# Reading a minibinder's interface with cytosine deaminase

The target is cytosine deaminase, an enzyme that converts cytosine to uracil.

Target sequence: MANIHNAYQEALQGYQEGGIPIGSILVDGSGQIIGRGHNQRIQRGSATLHAEISALEDAGRLKASVYRDCTLYTTLSPCSMCTGAILLYKIPRVVVGENINFLGSEDLLRSQGVEVTVVDDEECKELMSKFIRERPEEWNEDIGE

The starting design, a 72-residue minibinder: MSLKELAKSGQKIPRKYKKELKKADAALEAASKAMRRLWKAAEGDKELENEAVKTMLDLLDQINTVEELIAN

Co-folded model of the target and the binder:
Amino acid sequence: MANIHNAYQEALQGYQEGGIPIGSILVDGSGQIIGRGHNQRIQRGSATLHAEISALEDAGRLKASVYRDCTLYTTLSPCSMCTGAILLYKIPRVVVGENINFLGSEDLLRSQGVEVTVVDDEECKELMSKFIRERPEEWNEDIGE
Amino acid sequence: MSLKELAKSGQKIPRKYKKELKKADAALEAASKAMRRLWKAAEGDKELENEAVKTMLDLLDQINTVEELIAN
């Protein structure tokens, strides 16, 4: 079964590549992973390919009804950009690995009826904390700072 | 046919084999946790850090395959 550890695996892959270690997966109503990805800012020089957007791109073009039965797993609290995508497609559930290293738009998601579960996963926290210690300027860039 | 290919096929797995797969899952999880401890202990040794992460990724891939088989 798909879970937060699948998103963590994407984050770890991104870390191995020298990138910002944030990972996401999109899981459909049957429990199948239909998209997966990790932050590509460093690897691709991308301003927009956060983990959540990368996972959506990997899933490709889907009918609206498919998104409405999905769960998005992501290792770090989603920023405002990624929250916009979640709301646009009306994805009903988001599972967040942790929100200690960054707290995004969880309140906005909940206010719009999205079920947000925060796992507070130690592996996700440790990986992200390590990157922030090692490369703080690159992290600040990813969050507009 | 690899275990990964079998997992993706969706074939039902007999209960007896699911018991052995659960044992494999536990062993792989333990190995992954041990590699994470090595990764943390190796802080500053970039070569060892990279190798630990590569091994963790391999183990996580096997864990995913085993868990998918269990779910079938």

The binder lays its second and third helices against two helical stretches of the target. Helix 3 runs mainly along the target's Asn6 to Gln16, while helix 2 and the following loop face the highly charged stretch from Glu123 to Glu134. All structures and outcomes here come from computed models and comparisons between them, not from measurement.

Each candidate carries one binder substitution and is compared with the template, the best design so far.

## L57H

Leu57, on binder helix 3, rests against target Leu12, Gln13 and Gln16. Can histidine take its place?

Result: The candidate is predicted to bind far worse, with no reliable pose. A polar ring probably suits the greasy Leu12 poorly.

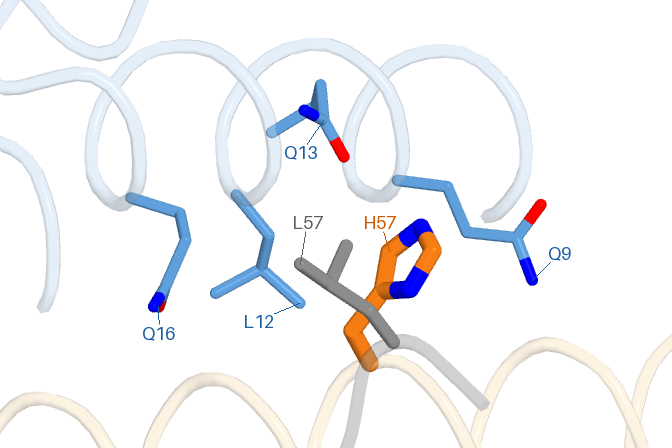
L57H, with the old side chain gray, the new one orange, and target Gln9, Leu12, Gln13 and Gln16 blue. These views use one predicted model apiece and draw its polar contacts as dashes; the text goes by what most predictions agree on, which may be fewer bonds.

## M56A

The binder's neighboring Met56 also touches target Leu12. What happens with alanine?

Result: The modelled interaction gets weaker, and the binder's placement becomes uncertain. A lone methyl group may not reach Leu12.

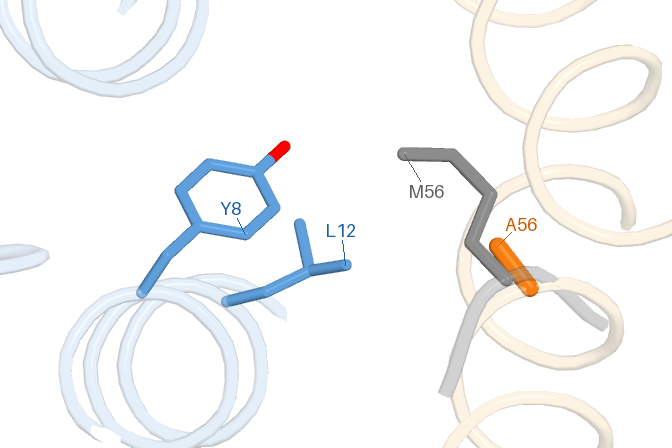
M56A beside target Tyr8 and Leu12.

## E43R

Glu43, in the binder's loop, forms a salt bridge with target Arg133. How does arginine fare?

Result: It comes out far behind in the prediction, without a trustworthy pose. Reversing the charge likely turns attraction into repulsion.

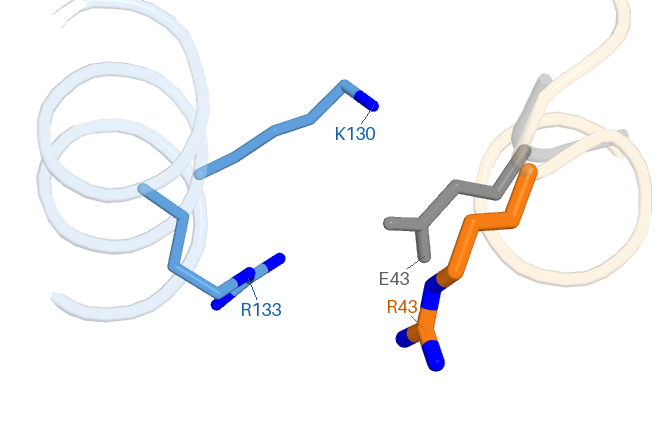
E43R near target Lys130 and Arg133.

## E43K

What if lysine replaces binder Glu43 opposite target Arg133?

Result: This is computed to be strongly unfavorable, and no dependable pose emerges. Two differently shaped positive side chains faring alike points to charge as the cause.

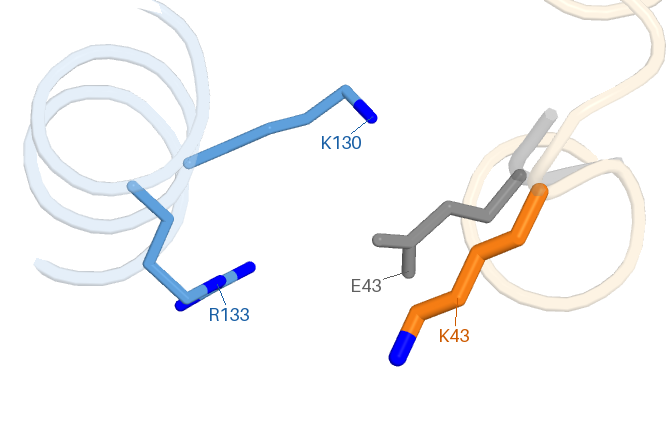
E43K near target Lys130 and Arg133.

## R36H

Arg36, on binder helix 2, lies against target Glu123 and makes salt bridges with it and Glu126. What does histidine do here?

Result: The candidate is a better predicted binder and becomes the template. His36 nestles against both glutamates and hydrogen-bonds to target Tyr8 and Glu126, while binder Glu43 gains contact with target Lys130. A compact polar fit may be worth more than flexible salt bridges.

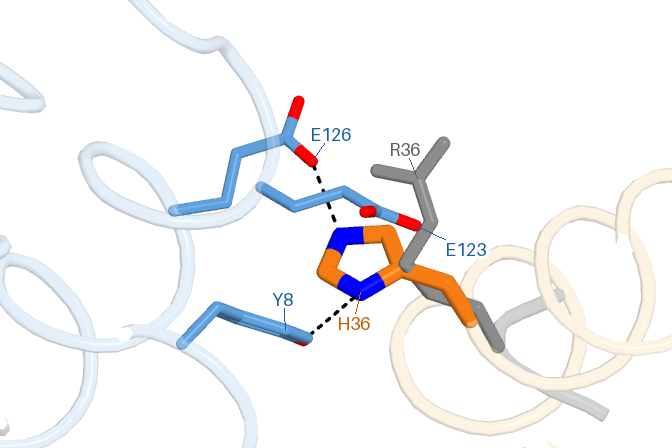
R36H among target Tyr8, Glu123 and Glu126.

## V53I

Val53, on binder helix 3, sits among target Leu12, Tyr15 and Gln16. How does isoleucine's extra carbon affect things?

Result: Predicted binding is worse. Ile53 keeps Leu12 and Tyr15 but loses Gln16, and binder Glu43 slips off target Lys130. The added bulk may nudge the binder out of position.

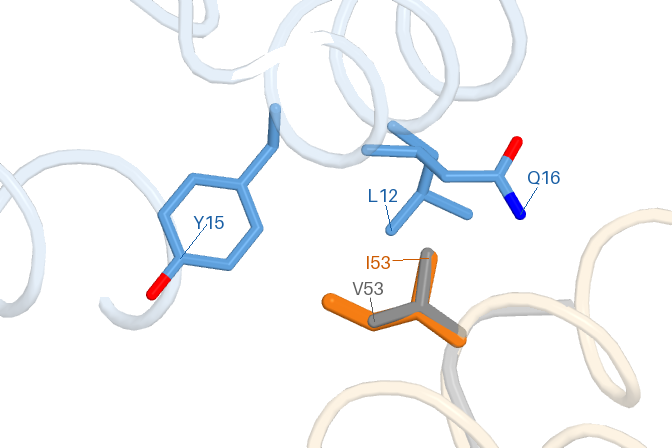
V53I with target Leu12, Tyr15 and Gln16.

## L57T

Can threonine stand in for binder Leu57 against target Leu12, Gln13 and Gln16?

Result: The modelled interaction gets much weaker, and the binder cannot be placed with confidence. Shorter and partly polar, threonine probably covers too little of this patch.

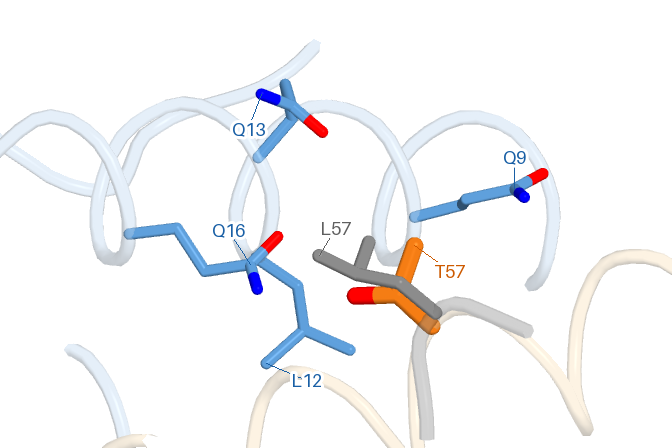
L57T facing target Leu12, Gln13 and Gln16.

## M56K

Binder Met56 leans on target Leu12. What about lysine, similarly long but charged?

Result: It comes out far ahead in the prediction, so M56K joins R36H in the template. Lys56 keeps the Leu12 contact and adds a salt bridge to target Glu123, although binder His36 loses its hydrogen bond to target Tyr8. Lysine's carbon chain seems to do methionine's job while its tip finds an acidic partner.

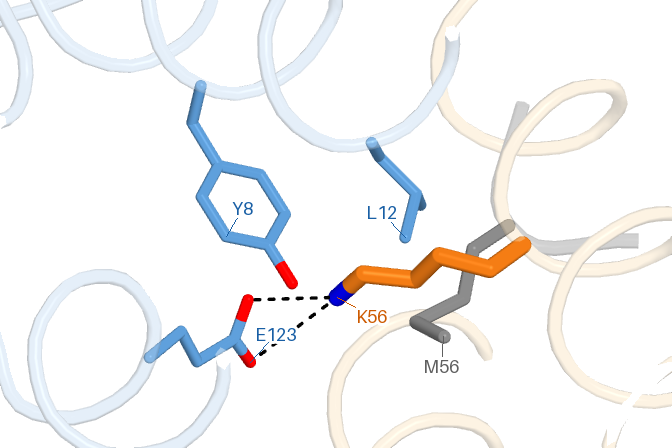
M56K with target Tyr8, Leu12 and Glu123.

## H36K

Binder His36 now touches target Glu123 and hydrogen-bonds to Glu126. Would lysine suit these acids?

Result: The candidate is a far poorer predicted binder. Lys36 forms a salt bridge with Glu126 but leaves Glu123. Binder Trp39 gains target Leu12, yet it and binder Lys40 stop packing against Glu126. The ring's fit apparently matters more than positive charge.

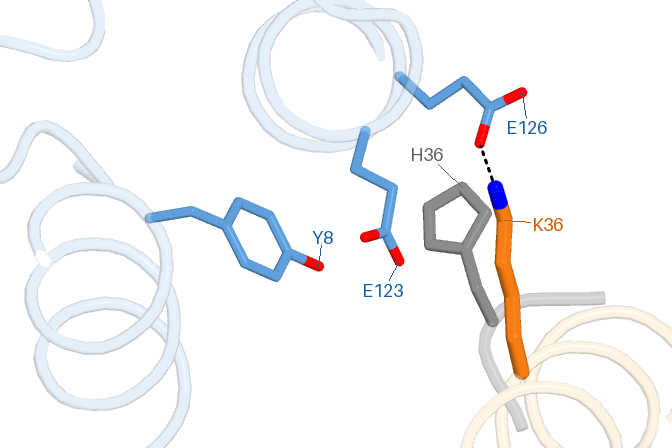
H36K among target Tyr8, Glu123 and Glu126.

## D61T

Asp61, on binder helix 3, hydrogen-bonds to target Gln9. Does threonine make a difference?

Result: The two finish about level in the prediction, and the template keeps Asp61. Thr61 also hydrogen-bonds to Gln9, suggesting that this contact needs no charge.

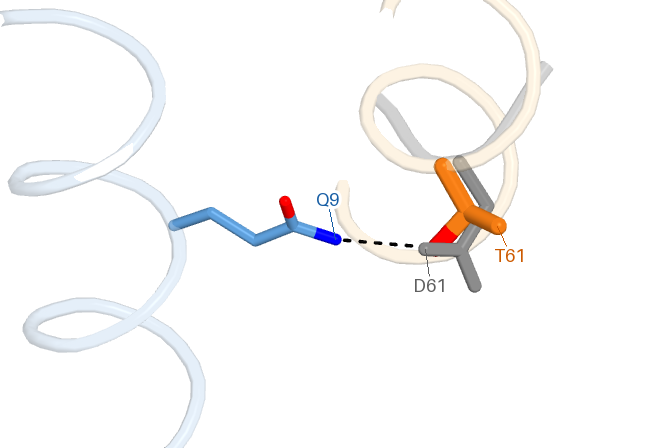
D61T beside target Gln9.

## L57V

Valine is smaller than leucine but still nonpolar. Can it replace binder Leu57 over target Leu12, Gln13 and Gln16?

Result: The substitution is computed to be highly unfavorable. Val57 reaches only Leu12, and binder Glu43 loses target Lys130. Being nonpolar seems insufficient without leucine's length.

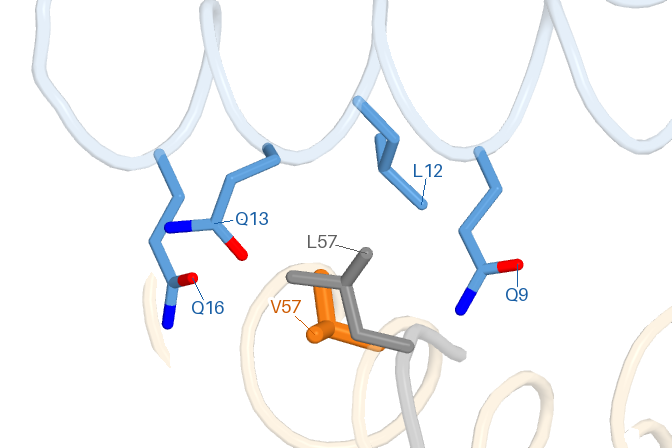
L57V facing target Leu12, Gln13 and Gln16.

## H36A

What if alanine replaces binder His36, which contacts target Glu123 and Glu126?

Result: This candidate is predicted to bind much worse. Ala36 only grazes Glu123, and the hydrogen bond to Glu126 disappears. New contacts from binder Trp39 to target Leu12 and binder Lys56 to target Tyr8 apparently cannot make up for the missing ring.

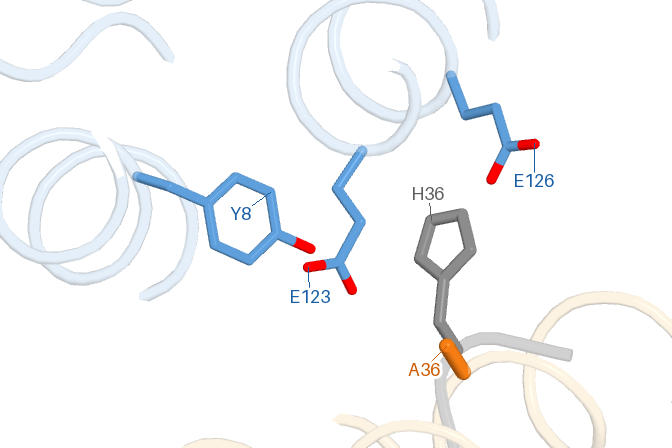
H36A among target Tyr8, Glu123 and Glu126.

## E67L

Glu67, late in binder helix 3, has no consistent contact with the target. Does leucine find one?

Result: Predicted binding is essentially unchanged, and Glu67 stays. Leu67 has no lasting partner either, so this position probably lies outside the interface.

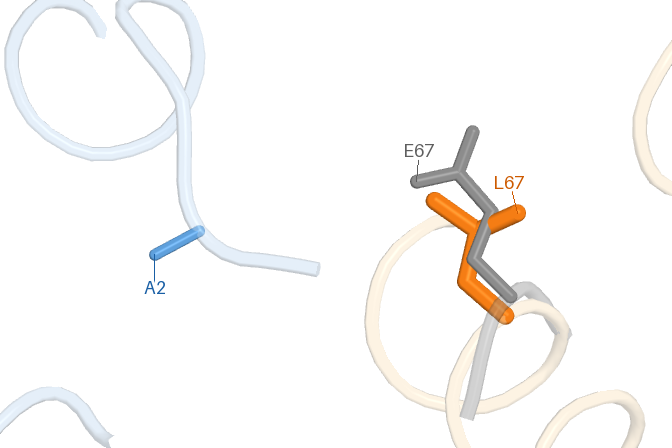
E67L with target Ala2.

## L57F

How does the larger phenylalanine compare with binder Leu57 on target Leu12, Gln13 and Gln16?

Result: It comes out behind in the prediction. Phe57 lies against target Gln9 and Gln13, with a backbone hydrogen bond to Gln9, but gives up Leu12 and Gln16. The ring may be too bulky for leucine's niche.

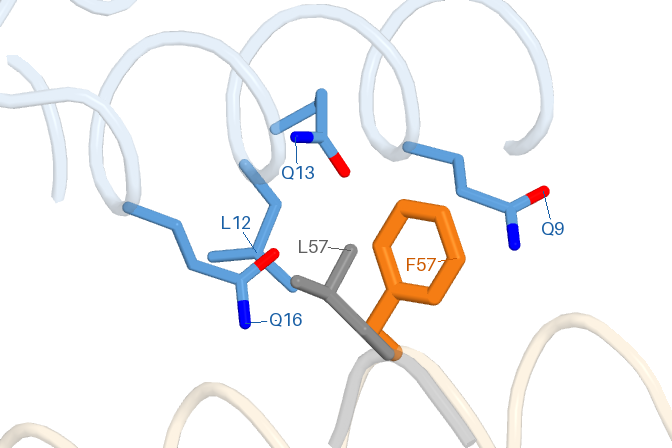
L57F facing target Gln9, Leu12, Gln13 and Gln16.

## V53W

Binder Val53 meets target Leu12, Tyr15 and Gln16. What does tryptophan's broad surface bring?

Result: The modelled interaction becomes far weaker, with no convincing pose. Together with isoleucine's result, this suggests there is little room beyond valine.

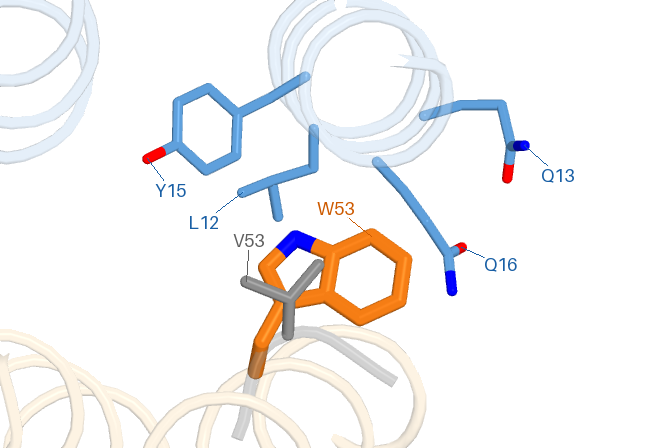
V53W with target Leu12, Gln13, Tyr15 and Gln16.

## L60F

Leu60, on binder helix 3, covers target Tyr8 and Gln9. How does phenylalanine do?

Result: It is about as good a predicted binder, so Leu60 remains. Phe60 keeps both contacts and adds target Leu12; the site seems to accept a ring without rewarding it.

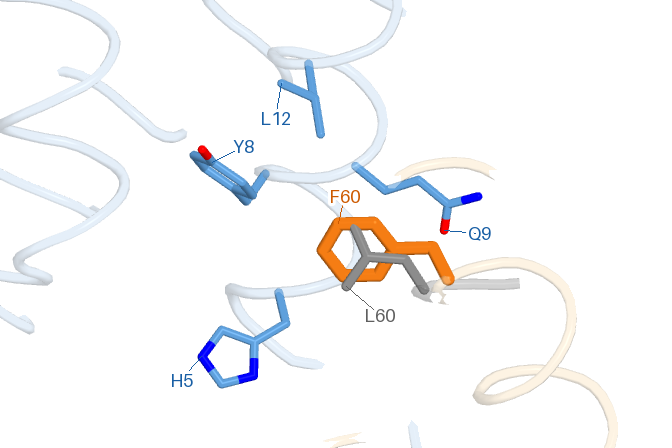
L60F near target His5, Tyr8, Gln9 and Leu12.

## L60Y

And what if tyrosine replaces binder Leu60 over target Tyr8 and Gln9?

Result: This is computed to be unfavorable. Tyr60 additionally touches target His5 and Leu12, and binder Lys56 hydrogen-bonds to Tyr8, while binder Glu43 loses target Lys130. These contacts do not clearly explain the decline, though partly burying the hydroxyl could be costly.

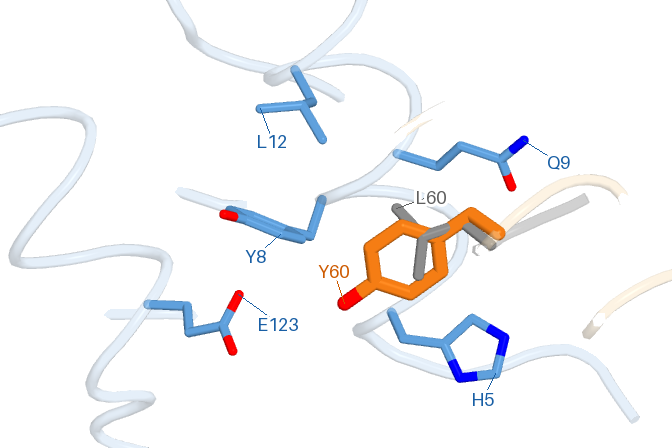
L60Y near target His5, Tyr8, Gln9, Leu12 and Glu123.

## W39M

Trp39, on binder helix 2, spans target Tyr15, Glu126, Leu127 and Lys130. Can flexible methionine serve instead?

Result: The candidate is a poorer predicted binder. Met39 merely brushes target Tyr8, Leu12, Leu127 and Lys130. A slender chain probably cannot bridge both target stretches as the broad indole ring does.

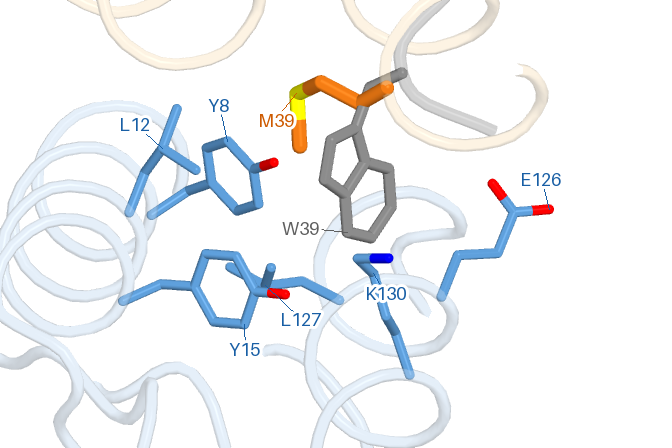
W39M with target Tyr8, Leu12, Tyr15, Glu126, Leu127 and Lys130.

## The final design: R36H+M56K

The best design overall carries R36H+M56K. Its interface is modelled with confidence, and it is predicted to bind far better than the start.

Final sequence: MSLKELAKSGQKIPRKYKKELKKADAALEAASKAMHRLWKAAEGDKELENEAVKTKLDLLDQINTVEELIAN

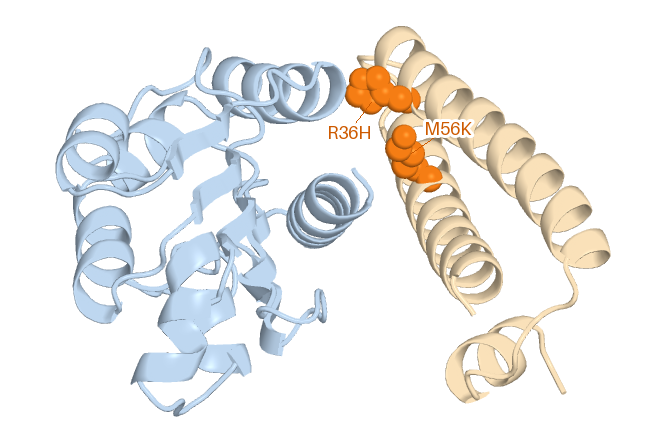
The final complex, with the target pale blue, the binder pale orange and the R36H+M56K side chains as orange spheres.

## What this target wants from a binder

Around target Leu12, the predictions favor closely sized nonpolar side chains: valine at binder position 53, where larger residues fall behind, and leucine at 57, where shorter, polar and aromatic replacements all do. They also prefer a broad tryptophan at 39, linking the two target stretches.

Along the charged stretch, they favor histidine at binder position 36 to pack and hydrogen-bond, lysine at 56 to reach both target Leu12 and Glu123, and glutamate at 43 to pair with target Arg133. They argue against positive charge at 43, lysine at 36, and alanine at 36 or 56.

The far end of binder helix 3 looks more forgiving. In the models, position 60 accepts leucine or phenylalanine, though tyrosine does worse, 61 takes aspartate or threonine, and leucine at 67 changes little.